# Substitutions in a minibinder against an Acidilobus Jab1/MPN protein

The target is a predicted Jab1/MPN-domain metalloprotease from Acidilobus, possibly a single domain of it.

Target sequence: MRSLVIGRGLAEHLRMLSMGRSEETGLCLGIGNRVLALEPAENVLRSPTEFMANPLDIVAGYAVAENLGVEVVALYHTHPGGLPVPSDKDAEGMRLWPLPWIIASRSGLRAWVLSNDAPEEIAIEIV

Starting binder sequence: MTKEELKRFIRRLNELFNELAEEKKDYDEFIEELNRAIRIIVETPDDTVLLIKVEDGKLKIYEL

Computed backbone of the complex, before any changes:
């Protein structure tokens, strides 16, 4: 089973973001299965239930990854007032952007990959 | 992250920002927008988090 590794500081930061009013999103930069940094992307919808990342922020995140010698290893977004489980819209997004997705809520972080065209949970290790 | 990884990230980001500042003379509006878009959140060895971004043409680091 595939897993992700994320530090306590970044994990707690994602949980704090999930307490906001709208969905927050961005890129997870790292190496292999290890998340080393977050690159926030503006949610242009400013919605508590869906997100659309500002494309300039995405371009900037990939440029930073290249400069740092790391990769985009996952995407993140938050569910204010929800569960860390992909919605149908999230599943559609995963089909277009088939990286692991970290979904954060007040209750914690869960990670997901697309498997046989459906989200499948993977382990997330907080270190 | 390790202290060495954090030092490498900060060094590389500073190099990127210096490179973008040099290019700004020719592409001022685009570089300004790109600098505003570059925001990196990293953790320290003590499990705190830093925000690294460009402000006033300089790389700034804030503890969150």
């Amino acid at each position: 089973m595939r897993s992700l590794v994320i530090g306590r500081g970044l994990a707690e930061h994602l949980r704090m973001l999930s307490m906001g009013r709208s969905e927050e999103t961005g890129l997870c930069l790292g190496i292999g299965n290890r998340v080393l940094a977050l690159e926030p992307a503006e949610n242009v919808l400013r919605s508590p239930t869906e997100f659309m990342a500002n494309p300039l922020d995405i371009v900037a995140g990939y440029a930073v990854a290249e400069n740092l010698g790391v990769e985009v290893v996952a995407l993140y977004h938050t569910h204010p007032g929800g569960l860390p489980v992909p919605s149908d819209k999230d599943a559609e997004g995963m089909r277009l952007w088939p990286l692991p997705w970290i979904i954060a809520s007040r209750s914690g972080l869960r990670a997901w990959v697309l498997s046989n065209d459906a989200p499948e949970e993977i382990a997330i290790e907080i270190v | 992250m390790t202290k060495e990884e954090l030092k490498r990230f900060i060094r590389r980001l500073n190099e990127l920002f210096n490179e973008l500042a040099e290019e700004k003379k020719d592409y001022d509006e685009f570089i300004e927008e790109l600098n505003r878009a570059i925001r990196i959140i990293v953790e320290t060895p003590d499990d705190t988090v830093l925000l690294i971004k460009v402000e006033d043409g300089k790389l700034k680091i804030y503890e969150l």

All structures and effects on binding described here are computed predictions, not measurements.

Round 1. With I38K/I40L, the binder is less likely to bind, by the model. Both isoleucines, one in a loop and one in the first strand, originally touch target V64. K38 instead forms a salt bridge with target D57, while L40 lies against target A37 and E39. The new charge pair may not repay the lost hydrophobic contact, though the two substitutions cannot be judged separately. The starting sequence remains the working design.

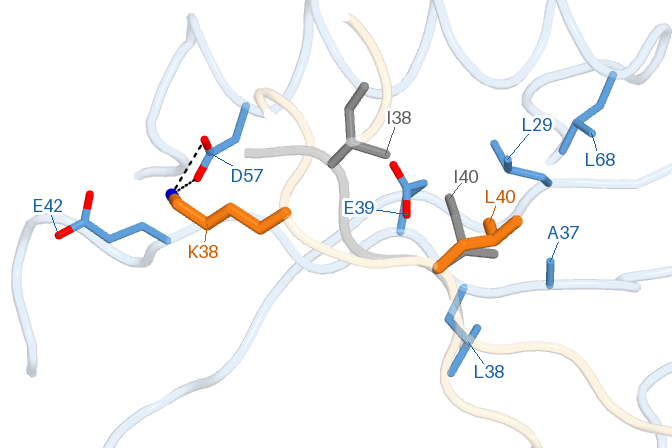
I38K/I40L near target A37, E39 and D57, with old side chains gray, new ones orange and target residues blue. Each close-up shows one of several predicted models, with close polar atoms joined by dashes; some don't hold up in repeat predictions, and the text doesn't count them.

Round 2. M1E/I40V makes predicted binding far less likely and is dropped. In the working design, binder M1 rests on target L36 and binder I40 on target V64. The variant has no reliable placement, so its contacts cannot be read. Adding charge beside a leucine and shortening a hydrophobic side chain could each be costly.

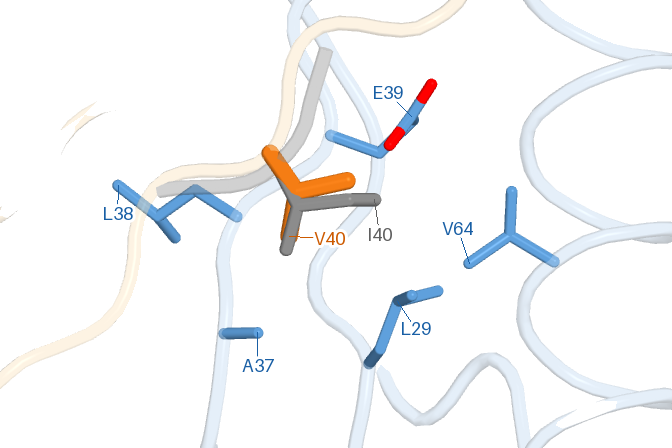
I40V with target A37, L38, E39 and V64.

Round 3. E33K leaves the modelled chance of binding about the same. Binder E33, in the second helix, only grazes target L56, and K33 finds no lasting partner. Tolerance of a charge reversal suggests that this position contributes little. The working design keeps E33.

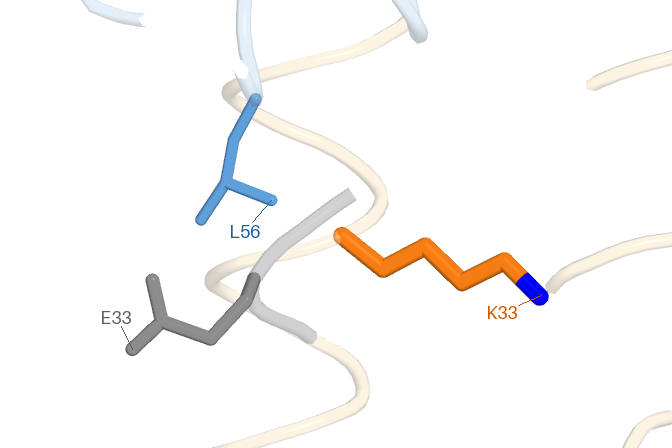
E33K beside target L56.

Round 4. The model rates L16Y far more likely to bind, and it becomes the working design. Like the leucine, this tyrosine in the first helix meets target V64 and N67. Its broad ring and hydroxyl may better suit that partly hydrophobic, partly polar helix face. Elsewhere, binder E43 takes over from binder E5 in the salt bridge to target R34 and gains a backbone hydrogen bond with target L36, so the benefit may extend beyond the ring.

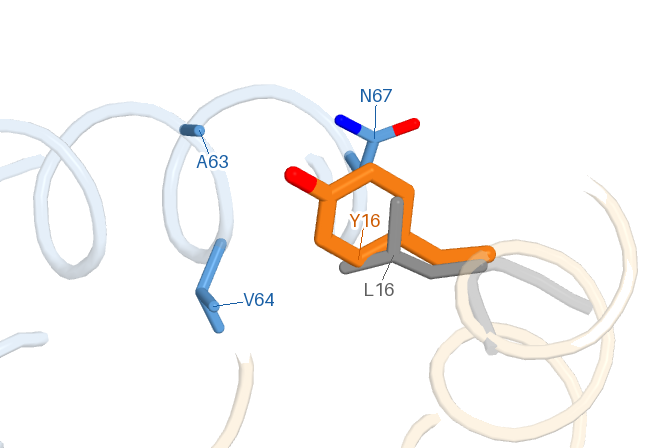
L16Y with target A63, V64 and N67.

Round 5. R12N/D47E is far less likely to bind, by the model, and is set aside. Binder R12, in the first helix, touches target L68 and hydrogen-bonds to the backbone of target N67. The shorter N12 keeps only the L68 contact. In the second strand, E47 adds a salt bridge to the contact D47 makes with target R8. The lost hydrogen bond is a plausible cause, but the pair does not isolate it.

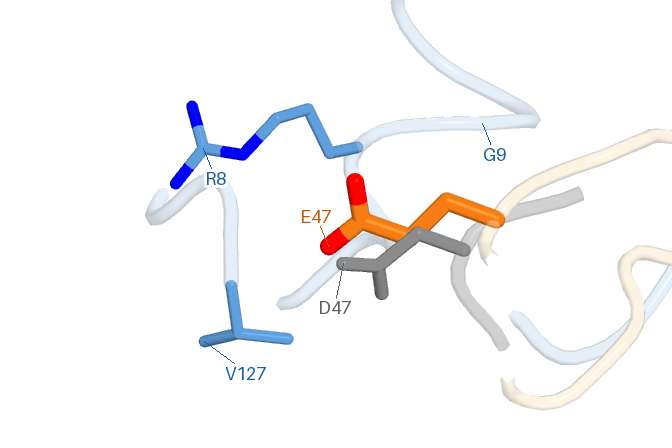
D47E with target R8, G9 and V127.

Round 6. Predicted binding becomes far less likely with F9L, so F9 stays. This phenylalanine in the binder's first helix covers target L68 and V70, whereas the leucine variant cannot be placed with confidence. Leucine is also hydrophobic, so the ring's size and flat shape probably matter.

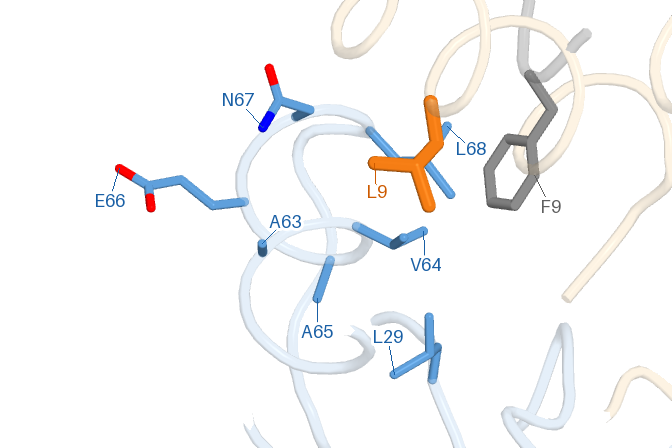
F9L, overlaid on the working design's pose, with target V64, N67 and L68.

Round 7. L51E leaves the binder far less likely to bind in the model and is not kept. Binder L51, in the second strand, has no persistent target contact, yet the variant has no dependable pose. Contacts do not explain this. Perhaps the leucine supports the binder's own fold, where a partly buried charge would be costly.

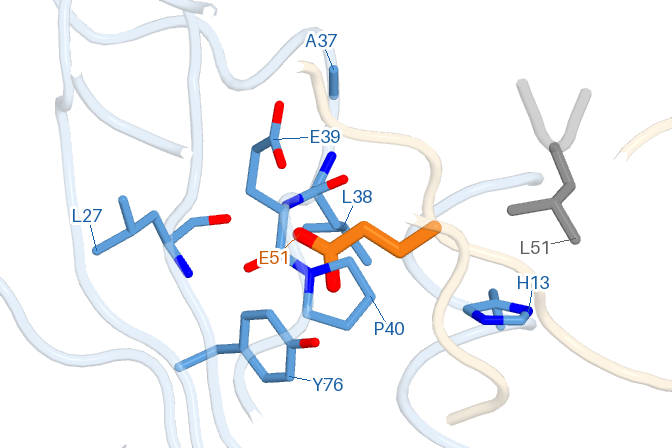
L51E, overlaid on the working design's pose, with target H13, L38, E39 and P40.

Round 8. By the model, R39Q/E43R is far less likely to bind, and it is discarded. Both positions lie in the binder's first strand: R39 touches target P40, while E43 contacts target L10 and L36 and pairs with target R34. No trustworthy pose emerges for the variant. An arginine at 43 could repel target R34, although R39Q may also contribute.

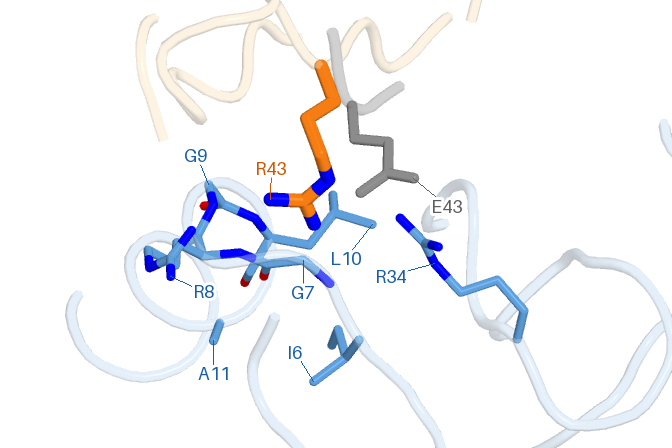
E43R, overlaid on the working design's pose, with target G7, G9, L10 and R34.

Round 9. R39A also makes binding far less likely in the prediction, so the working design is unchanged. Binder A39 still touches target P40, as the arginine does. Farther along the strand, however, binder E43 loses its salt bridge to target R34 and its backbone bond to target L36. Alanine favors strands only weakly, so the substitution may unsettle this segment.

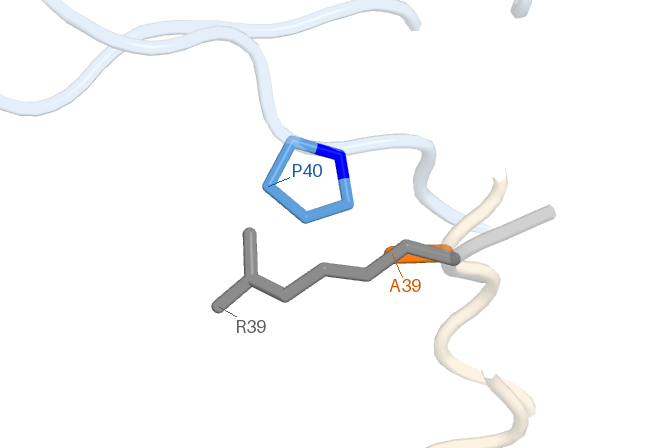
R39A beside target P40.

Round 10. L13A/I38F is more likely to bind, by the model, and joins L16Y in the working design. In the first helix, A13 preserves the leucine's contact with target L68. Binder I38 only brushes target V64, and F38 has no regular target contact. Meanwhile, binder Y16 now reaches target L68 and binder V42 meets target A37. A smaller residue at 13 may let the helix settle differently, but neither substitution can take the credit alone.

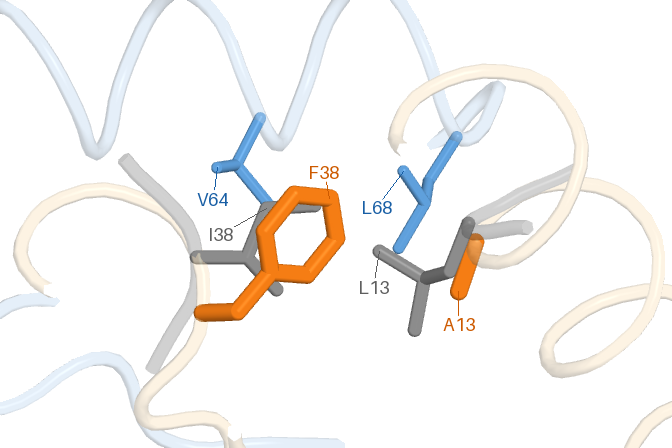
L13A/I38F with target V64 and L68.

Round 11. On this new background, L51E makes the binder less likely to bind in the model and is again dropped. Neither leucine nor glutamate holds a target contact, and binder R39 even regains its contact with target P40. The penalty is milder than in round 7, but both results fit an indirect, structural role for L51.

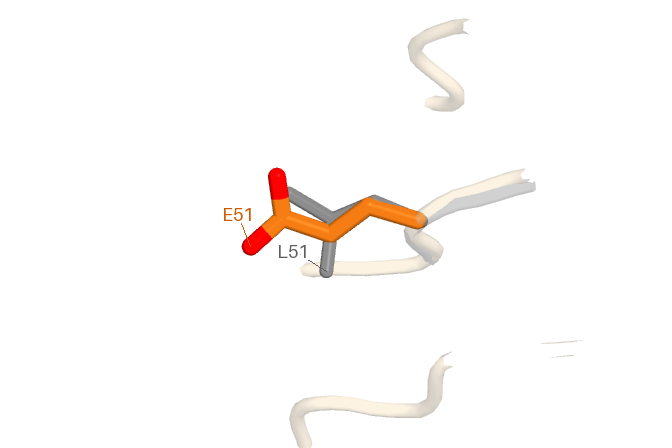
L51E, with no target residue near enough to draw.

Round 12. Y27D makes predicted binding more likely and enters the working design. Neither residue at this binder loop position makes a sustained target contact. Elsewhere, binder R36 leaves target L56 and gains a salt bridge with target E42, while binder E33 comes close to the like-charged target D57. Aspartate often suits turns and could adjust the neighboring helix, but the contacts give no direct explanation.

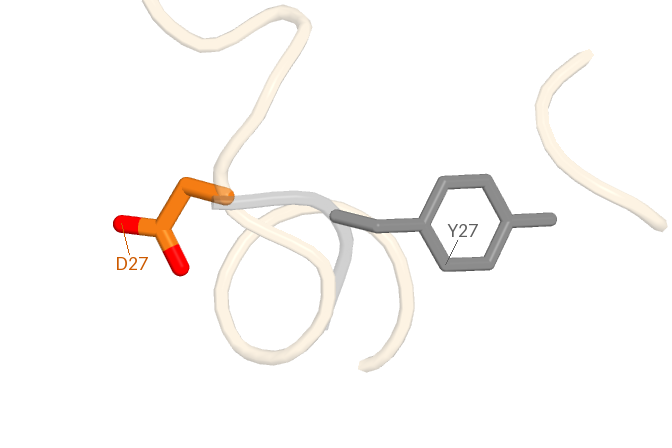
Y27D, with no target residue in drawing range.

Round 13. With R36H, the model finds binding less likely, so the arginine stays. From the second helix, binder R36 forms salt bridges with target E42 and D57, whereas H36 keeps no stable contact. Histidine is shorter and mostly neutral, so this acidic patch appears to prefer reach and positive charge.

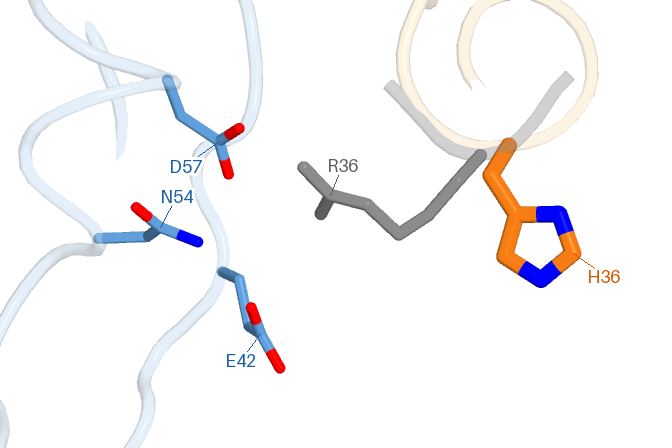
R36H with target E42, N54 and D57.

Round 14. Y16L/I40L is less likely to bind, by the model, and is not carried forward. Binder L16 retains target V64 and N67 but misses target L68, which the tyrosine reaches. Binder L40 leaves target V64 for target E39 and L68. Round 4 suggests that losing the tyrosine matters. I40L gives up V64 here as in round 1, but is never tested alone.

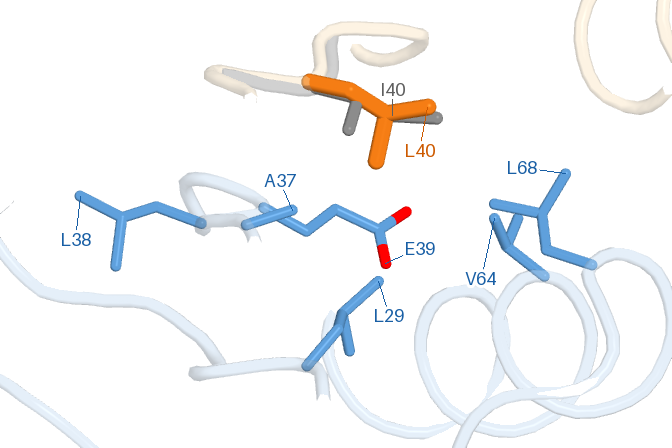
I40L with target A37, E39, V64 and L68.

Round 15. The modelled likelihood of binding falls far with F9Y/R39K, and the pair is dropped. Binder Y9 keeps target V70 but trades target L68 for target L36, and binder A13 and Y16 lose L68 too. Binder K39 touches target P40 just as the arginine does. The added hydroxyl may disturb the hydrophobic cluster around L68, though round 9 shows that position 39 is also sensitive.

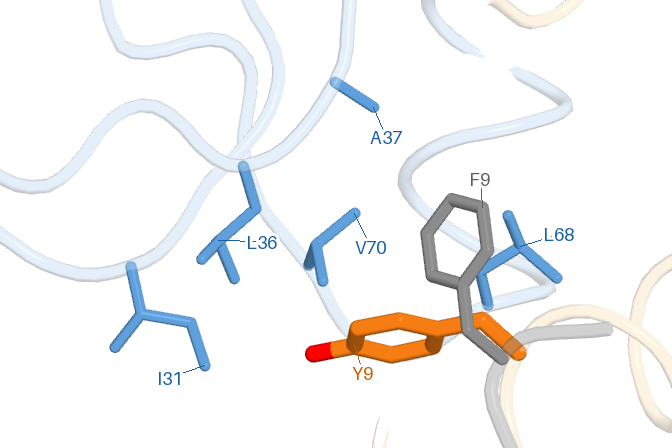
F9Y with target L36, A37, L68 and V70.

Round 16. R12Y is less likely to bind, according to the model, so R12 is retained. In the working design, this arginine touches target L68 and hydrogen-bonds to its backbone. Tyrosine keeps the contact but loses the bond. As with asparagine in round 5, the replacement seems unable to reach the backbone near the end of the target helix in the way arginine does.

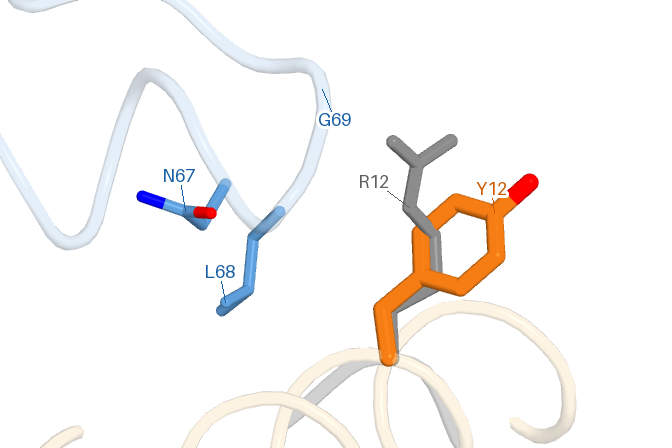
R12Y with target N67, L68 and G69.

The best design overall carries L13A/L16Y/Y27D/I38F. By the model, it is far more likely to bind than the starting binder, and its interface is confidently predicted.

Final binder sequence: MTKEELKRFIRRANEYFNELAEEKKDDDEFIEELNRAFRIIVETPDDTVLLIKVEDGKLKIYEL

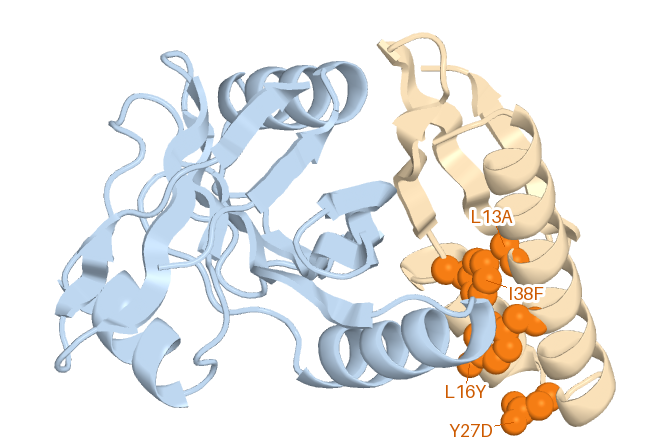
The final complex, with the target pale blue, the binder pale orange and side chains that differ from the start as orange spheres.

The predictions favor a binder helix that covers target V64, N67, L68 and V70, using phenylalanine at 9, arginine at 12 for a backbone hydrogen bond, and tyrosine at 16. Alanine at 13 and phenylalanine at 38 are supported only as a pair.

In the modelled interface, the binder's first strand sits along target L36 to P40. Binder I41 and E43 make backbone hydrogen bonds, E43 pairs with target R34, and I40 and V42 supply hydrophobic contact. Positive charge at binder 36 suits target E42 and D57. Away from direct contact, the model prefers aspartate to tyrosine at 27 and leucine to glutamate at 51.

The clearest predicted liabilities are leucine at 9, tyrosine at 12, histidine at 36, alanine at 39 and glutamate at 51. Replacing M1, I40 or E43 also looks risky, though that evidence comes only from paired substitutions.